User: How can a nanobody grip a surface where greasy side chains sit among acidic ones, spread over a helix, a strand and loops? The target is a DUF6894 domain-containing protein from Methylobacterium.

Target sequence: MPRYFFDVMDSTQSVPDEAGLDCRDLGEACRQAHALIAEAMSGPESTRIDWCAWRVEVRDEARGLVFTVPFLPR

Starting nanobody: EVQLLESGGGLVQPGGSLRLSCAASGRTADGQALGWFRQAPGKGREFVATIGKSSGIKYYGDSVKGRFTISRDNSKNTAYLQMNSLRAEDTAVYYCAAFGNPLFAIRKSGEEYYWGQGTQVTVSS

The two are predicted to dock like this:
Amino acid sequence: MPRYFFDVMDSTQSVPDEAGLDCRDLGEACRQAHALIAEAMSGPESTRIDWCAWRVEVRDEARGLVFTVPFLPR
Amino acid sequence: EVQLLESGGGLVQPGGSLRLSCAASGRTADGQALGWFRQAPGKGREFVATIGKSSGIKYYGDSVKGRFTISRDNSKNTAYLQMNSLRAEDTAVYYCAAFGNPLFAIRKSGEEYYWGQGTQVTVSS
Repeated sequence: MPRYFFDVMDSTQSVPDEAGLDCRDLGEACRQAHALIAEAMSGPESTRIDWCAWRVEVRDEARGLVFTVPFLPR
Repeated sequence: EVQLLESGGGLVQPGGSLRLSCAASGRTADGQALGWFRQAPGKGREFVATIGKSSGIKYYGDSVKGRFTISRDNSKNTAYLQMNSLRAEDTAVYYCAAFGNPLFAIRKSGEEYYWGQGTQVTVSS
């Protein structure tokens, strides 16, 4: 199975994912990124955070950027 | 409200392994991300690992990457921390934490967390 890495960041800080997650395909990697975002934004503290610049950068094993998911698509 | 019960701490030799458990219970326990922090004598609380409720994505503190693995059994509302290749500097009280956002442990924000009582891990010859 391909392994994808889900780095989370805003304009000032970054949280690297060095462990990664084995995903069947890109579709699963996308669903995992959205699940992480949904969890991060669903807590009571989330309304006090400016998510504007936040995003997940999804990378492959070659460390190439595959896609980016912003926290605020709307 | 969430109640957290840690177990699995103890005395271990350098290079050894331990497995910690954190059972979450109480109202809304199933809605929480879980994580581990540790506190060595005379030091502040250090982030160790976190795992989300829905996503399989995990984050680790720099000092434990490659040696510790967090996992979760959602049917038991329990997180596990597998600690391998233990070193003397891993000696600490390990605290389980529950929170709504798996990223808050890393942001160092003033967020409300539910905390366990802690379990002692001692790595000594």

Advisor: It has to cover the nonpolar patch while giving nearby polar groups partners or access to water. All structures and binding changes here are computed predictions, not observations.

With each chain numbered sequentially, the binder's CDR2 lies along the target helix, hydrogen bonding to Gln32 and Glu39 and covering Leu36. CDR3 meets target Val8, Ala40 and Phe71, among others. Each mutant is compared with the reference, the best design so far.

User: What does mutating binder Gly56 to Phe do?

Advisor: Predicted binding is greatly reduced. The backbone of this CDR2 glycine hydrogen bonds to target Gln32, and the mutant has no reliable pose. There may be no room for a ring.

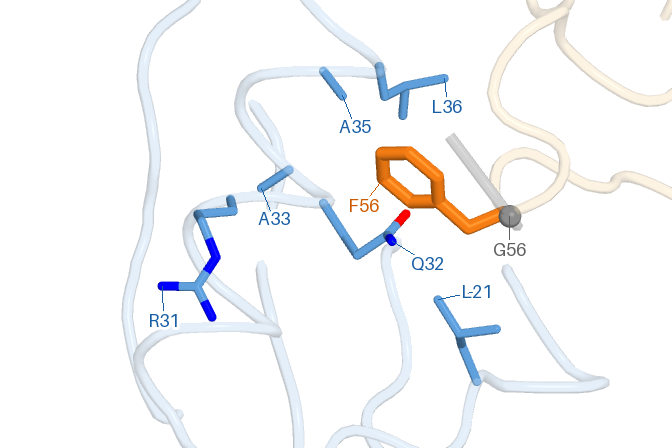
Gly56 to Phe, overlaid on the reference pose, with the old residue gray, the new one orange and target residues, including Gln32 and Leu36, blue. Dashes in these pictures mark polar contacts in a single prediction; the text counts only contacts that most of the models share.

User: And Phe104 to Leu, in CDR3?

Advisor: It ranks worse. Neither residue keeps a steady hold on the target, so the contacts do not explain the loss.

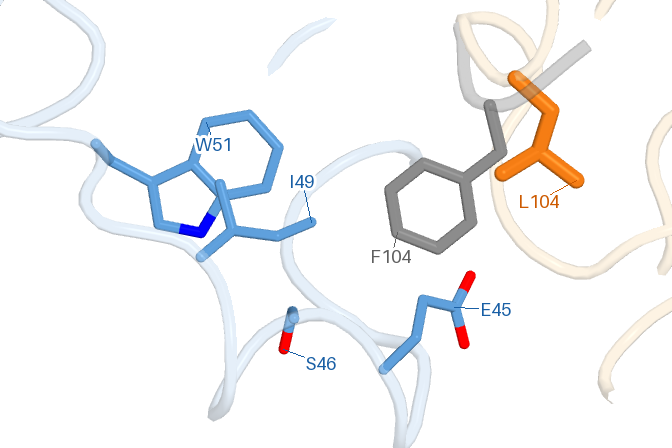
Phe104 to Leu, with target Glu45, Ser46, Ile49 and Trp51.

User: What about Leu103 to Tyr?

Advisor: The calculation strongly disfavors it. This CDR3 leucine rests against target Val8, Ala40 and Phe71, while the mutant cannot be placed confidently. That nonpolar patch probably suits a bulky, hydroxyl-tipped ring poorly.

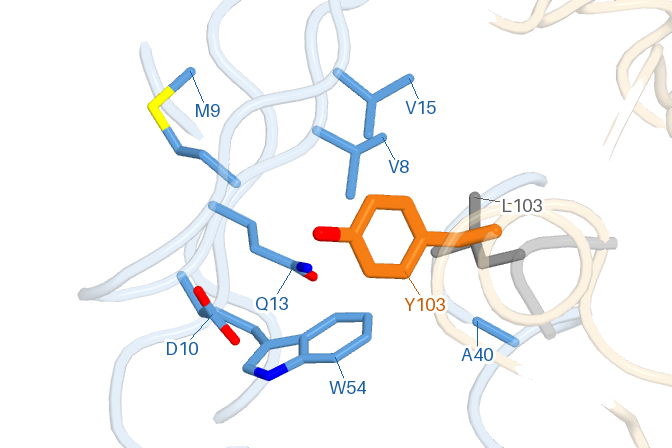
Leu103 to Tyr, with target Val8, Val15, Ala40 and Trp54.

User: How does Gly52 to Tyr fare in CDR2?

Advisor: Predicted affinity is lower. Glycine only grazes target Glu39, whereas tyrosine presses on Leu36, Glu39 and Ala40. The pose shifts, however. CDR3 gains contacts with target Trp54 and Gln13, but binder Ser55 leaves target Ala35, and binder Gly56 and Ile57 lose target Gln32. The gains apparently do not repay the disturbance to CDR2.

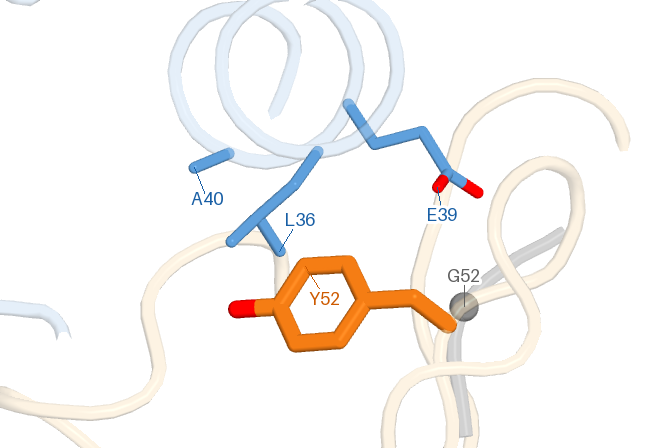
Gly52 to Tyr, with target Leu36, Glu39 and Ala40.

User: What happens with Pro102 to Met?

Advisor: It is expected to hurt. This CDR3 proline lies against target Leu36 and Glu39. Methionine keeps only Leu36, and binder Ile57 loses target Gln32. A compact ring may fit the helix better than a long, flexible chain.

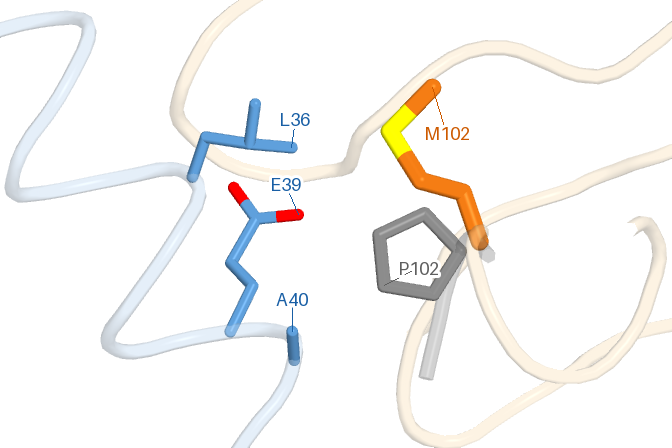
Pro102 to Met, with target Leu36, Glu39 and Ala40.

User: And Pro102 to Ser?

Advisor: That mutant ranks far worse. Proline's fit against the target helix gives way to an uncertain pose. Like methionine, serine frees the backbone, but it also offers little nonpolar surface, which could explain the larger loss.

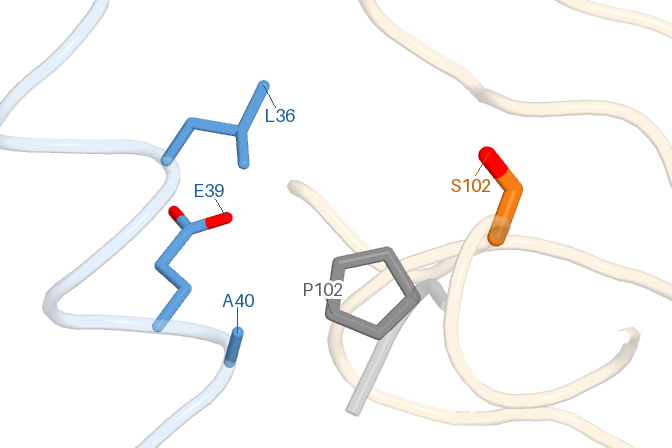
Pro102 to Ser, with target Leu36, Glu39 and Ala40.

User: What does Gly56 to Leu do?

Advisor: Predicted affinity is much lower. No dependable pose replaces the one bonded to target Gln32. Together with the phenylalanine result, this suggests tight space or a backbone shape that only glycine adopts easily.

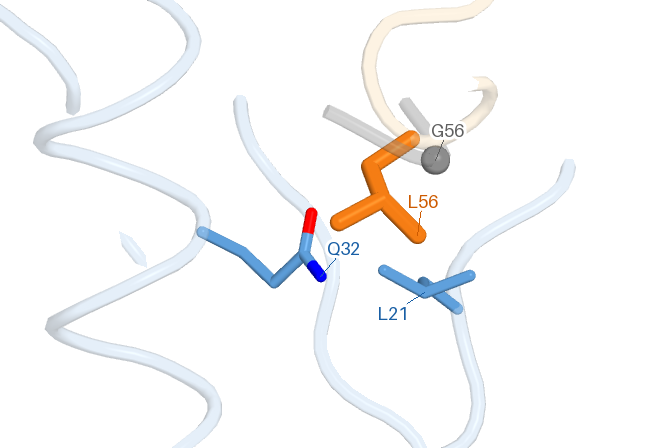
Gly56 to Leu, overlaid on the reference pose, with target Leu21 and Gln32.

User: How about Ser55 to Val, next door?

Advisor: It is expected to hurt badly. Serine nestles against target Ala35 and Leu36 and hydrogen bonds to Glu39, while the mutant's placement is unresolved. Valine removes the hydroxyl and adds a branch, and either could be responsible.

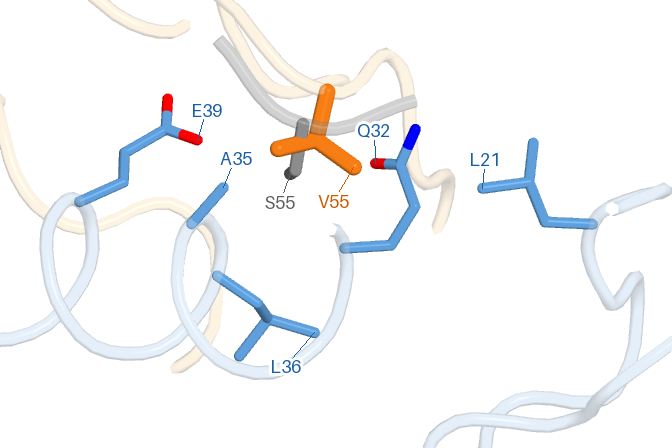
Ser55 to Val, with target Ala35, Leu36 and Glu39.

User: And Phe104 to Lys?

Advisor: The calculation disfavors it. Phenylalanine has no lasting target contact, and lysine merely brushes target Glu45 without forming a salt bridge. Since leucine also ranks lower, the ring may support the loop itself, though the contacts cannot establish that.

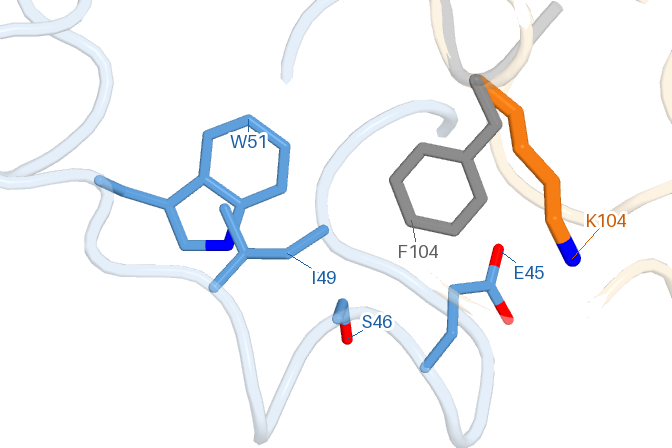
Phe104 to Lys, with target Glu45, Ser46, Ile49 and Trp51.

User: What about Gly100 to Tyr?

Advisor: Predicted binding is improved, and this mutant becomes the reference. The CDR3 glycine hardly reaches target Glu39 and Gly43, whereas tyrosine lies against Gly43 and Pro44. Aromatic rings pair well with proline and exposed backbone, a plausible source of the gain.

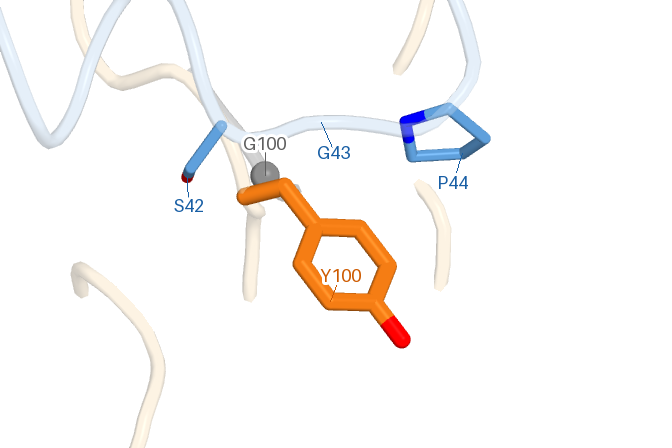
Gly100 to Tyr, with target Ser42, Gly43 and Pro44.

User: How does Ile57 to Leu fare in CDR2?

Advisor: It ranks far worse. Both isomers touch target Phe6 and Leu36, but leucine trades Gln32 for Leu21, and binder Ser54 loses a hydrogen bond to target Glu39. Where the side chain branches seems to matter.

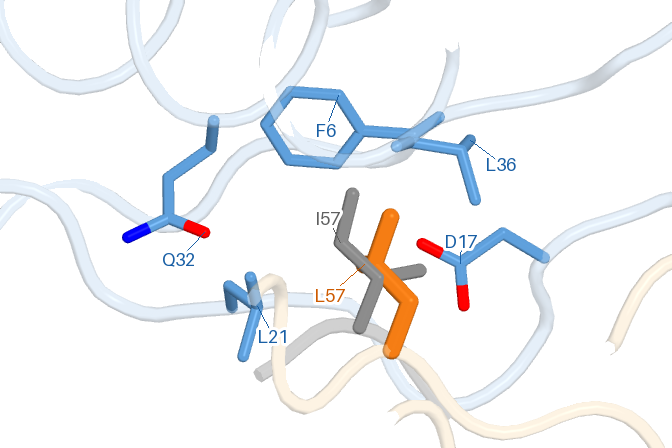
Ile57 to Leu, with target Phe6, Leu21, Gln32 and Leu36.

User: And Asn101 to Val, in CDR3?

Advisor: Predicted binding is reduced. Asparagine leans on target Ala40, while valine finds no stable partner. Binder Ser54 also loses a hydrogen bond to target Glu39, and binder Leu103 leaves target Val8, so asparagine may help position other residues.

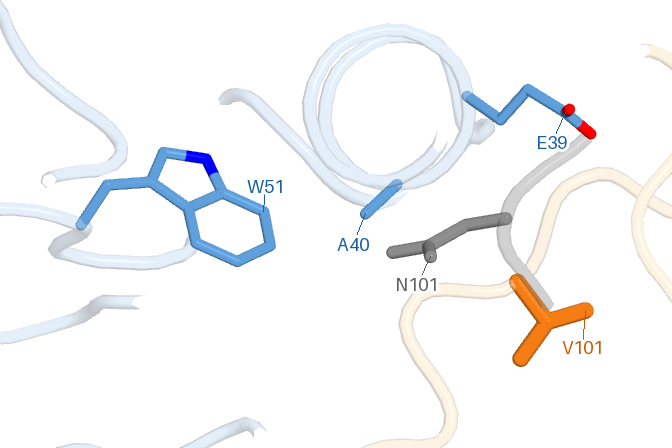
Asn101 to Val, with target Glu39, Ala40 and Trp51.

User: What happens with Ser55 to Asn?

Advisor: It is strongly disfavored by the calculation. Serine contacts target Ala35 and Leu36, with its backbone bonded to Glu39, but the mutant yields no trustworthy pose. With polar asparagine faring like nonpolar valine, size is the likely limit.

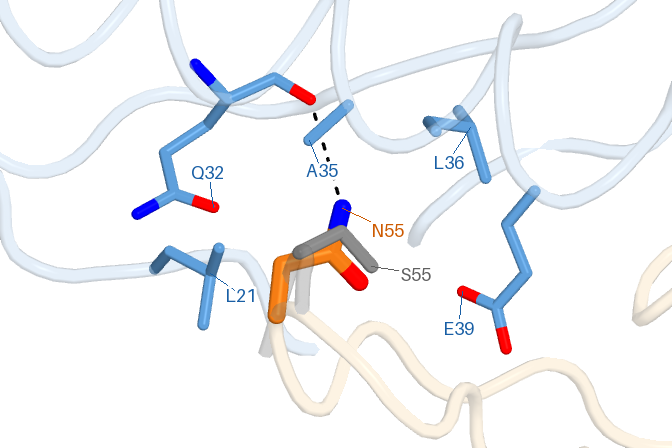
Ser55 to Asn, with target Ala35, Leu36 and Glu39.

User: And Ser54 to His?

Advisor: Predicted affinity is higher, so His54 joins Tyr100 in the reference. This CDR2 position keeps its backbone hydrogen bond and packing with target Glu39 but gives up serine's side-chain bond. The ring might cover the glutamate better, although the contacts offer no clear explanation.

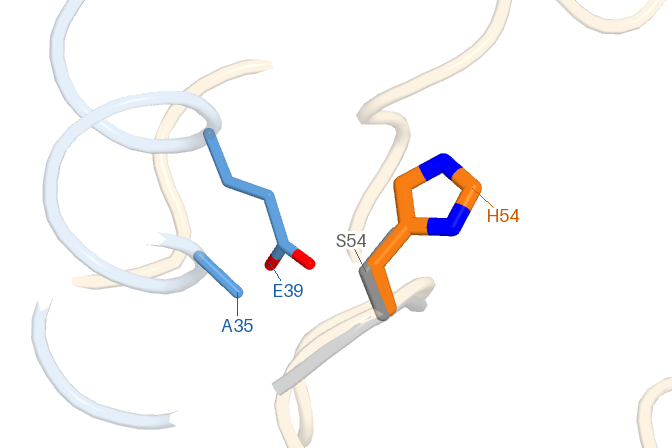
Ser54 to His, with target Ala35 and Glu39.

User: What does Tyr100 to Thr do?

Advisor: Predicted binding is sharply reduced. Tyrosine's packing on target Gly43 and Pro44 fades to glancing contacts with those residues, Glu39 and Ser42. Binder Ser55 loses a hydrogen bond to target Glu39, and binder Pro102 leaves target Ala40. Threonine appears too short to replace the ring.

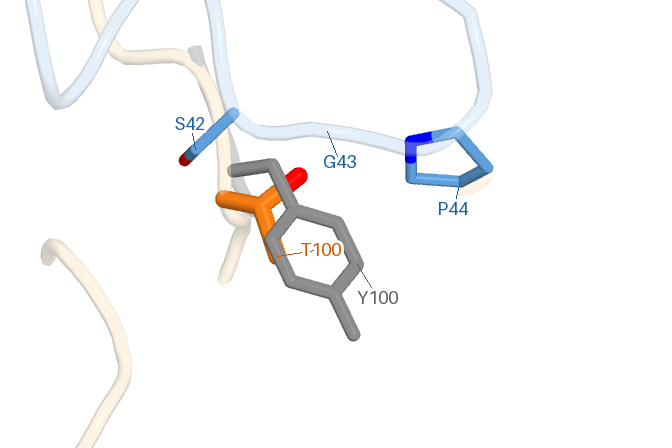
Tyr100 to Thr, with target Ser42, Gly43 and Pro44.

User: How about Ile57 to Met?

Advisor: It ranks far worse. Isoleucine fits against target Phe6, Gln32 and Leu36, whereas the mutant cannot be positioned reliably. As with leucine, being hydrophobic seems insufficient without isoleucine's shape.

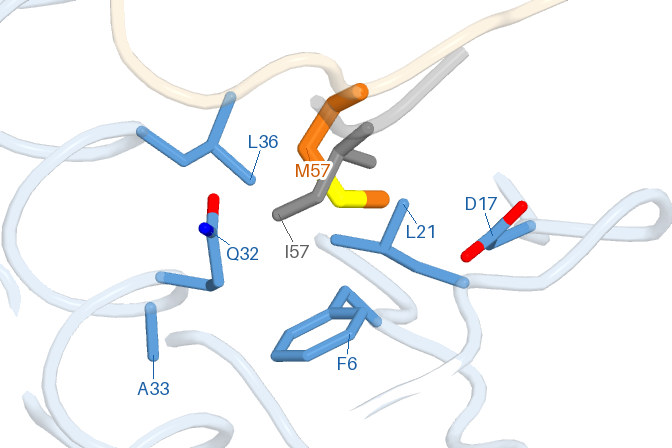
Ile57 to Met, with target Phe6, Leu21, Gln32 and Leu36.

User: And Asn101 to Trp?

Advisor: Predicted affinity is much lower. Both residues touch target Ala40, but with tryptophan, binder His54 and Pro102 stop packing against target Glu39, and binder Leu103 loses target Ala40. The bulk probably displaces them.

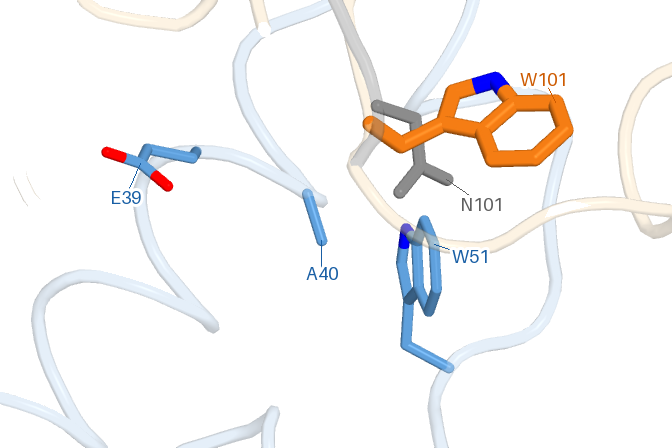
Asn101 to Trp, with target Glu39, Ala40 and Trp51.

User: What about Leu103 to Ile?

Advisor: It is expected to hurt. Isoleucine keeps target Val8, Leu36 and Phe71 but swaps Ala40 for Val15. Binder Phe104 gains target Ile49, Trp51 and Trp54, yet binder Pro102 loses target Leu36 and Ala40, and binder Ile106 loses target Trp54. The hold on the helix may be worth more than the new contacts.

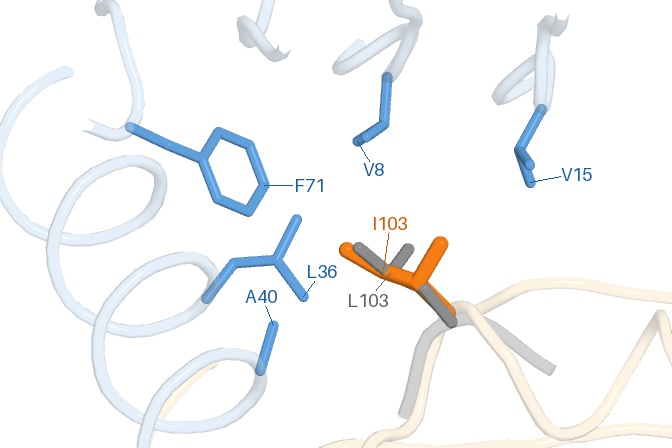
Leu103 to Ile, with target Val8, Val15, Leu36, Ala40 and Phe71.

User: Which design is best overall?

Advisor: The one carrying Ser54 to His and Gly100 to Tyr. It ranks far better than the start, and its interface is predicted with moderate confidence.

Final sequence: EVQLLESGGGLVQPGGSLRLSCAASGRTADGQALGWFRQAPGKGREFVATIGKHSGIKYYGDSVKGRFTISRDNSKNTAYLQMNSLRAEDTAVYYCAAFYNPLFAIRKSGEEYYWGQGTQVTVSS

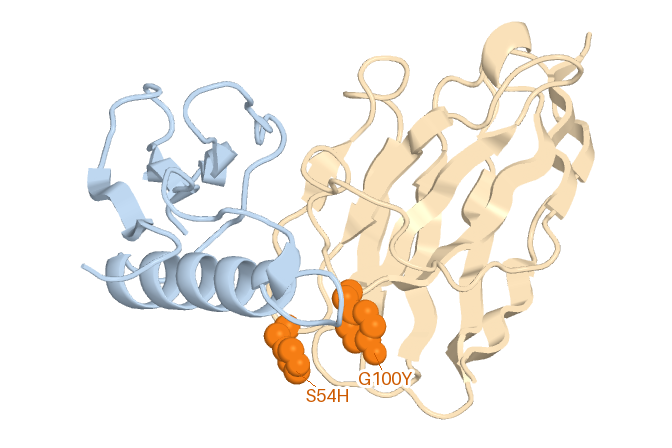
The whole final complex, with the target pale blue, the binder pale orange and its His54 and Tyr100 side chains as orange spheres.

User: What does this target want from a binder?

Advisor: The predictions favor a CDR2 fitted closely to the target helix: histidine at 54, a small serine at 55, glycine at 56 and isoleucine at 57, with backbone hydrogen bonds to target Gln32 and Glu39. In CDR3, they favor tyrosine at 100 over target Gly43 and Pro44, asparagine at 101, and proline at 102 and leucine at 103 on the nonpolar patch. Phenylalanine is preferred at 104 despite lacking steady contact.

Binder Tyr59 bonds to the backbone of target Phe6, and binder Lys65 forms a salt bridge with target Glu18, though no mutant tests either.

The calculation argues against added bulk at binder positions 52, 55, 56 and 101, removing the rings at 100 and 102, and even isomer swaps at 57 and 103. It favors new contact at the edge of the site that leaves the fit on the helix intact.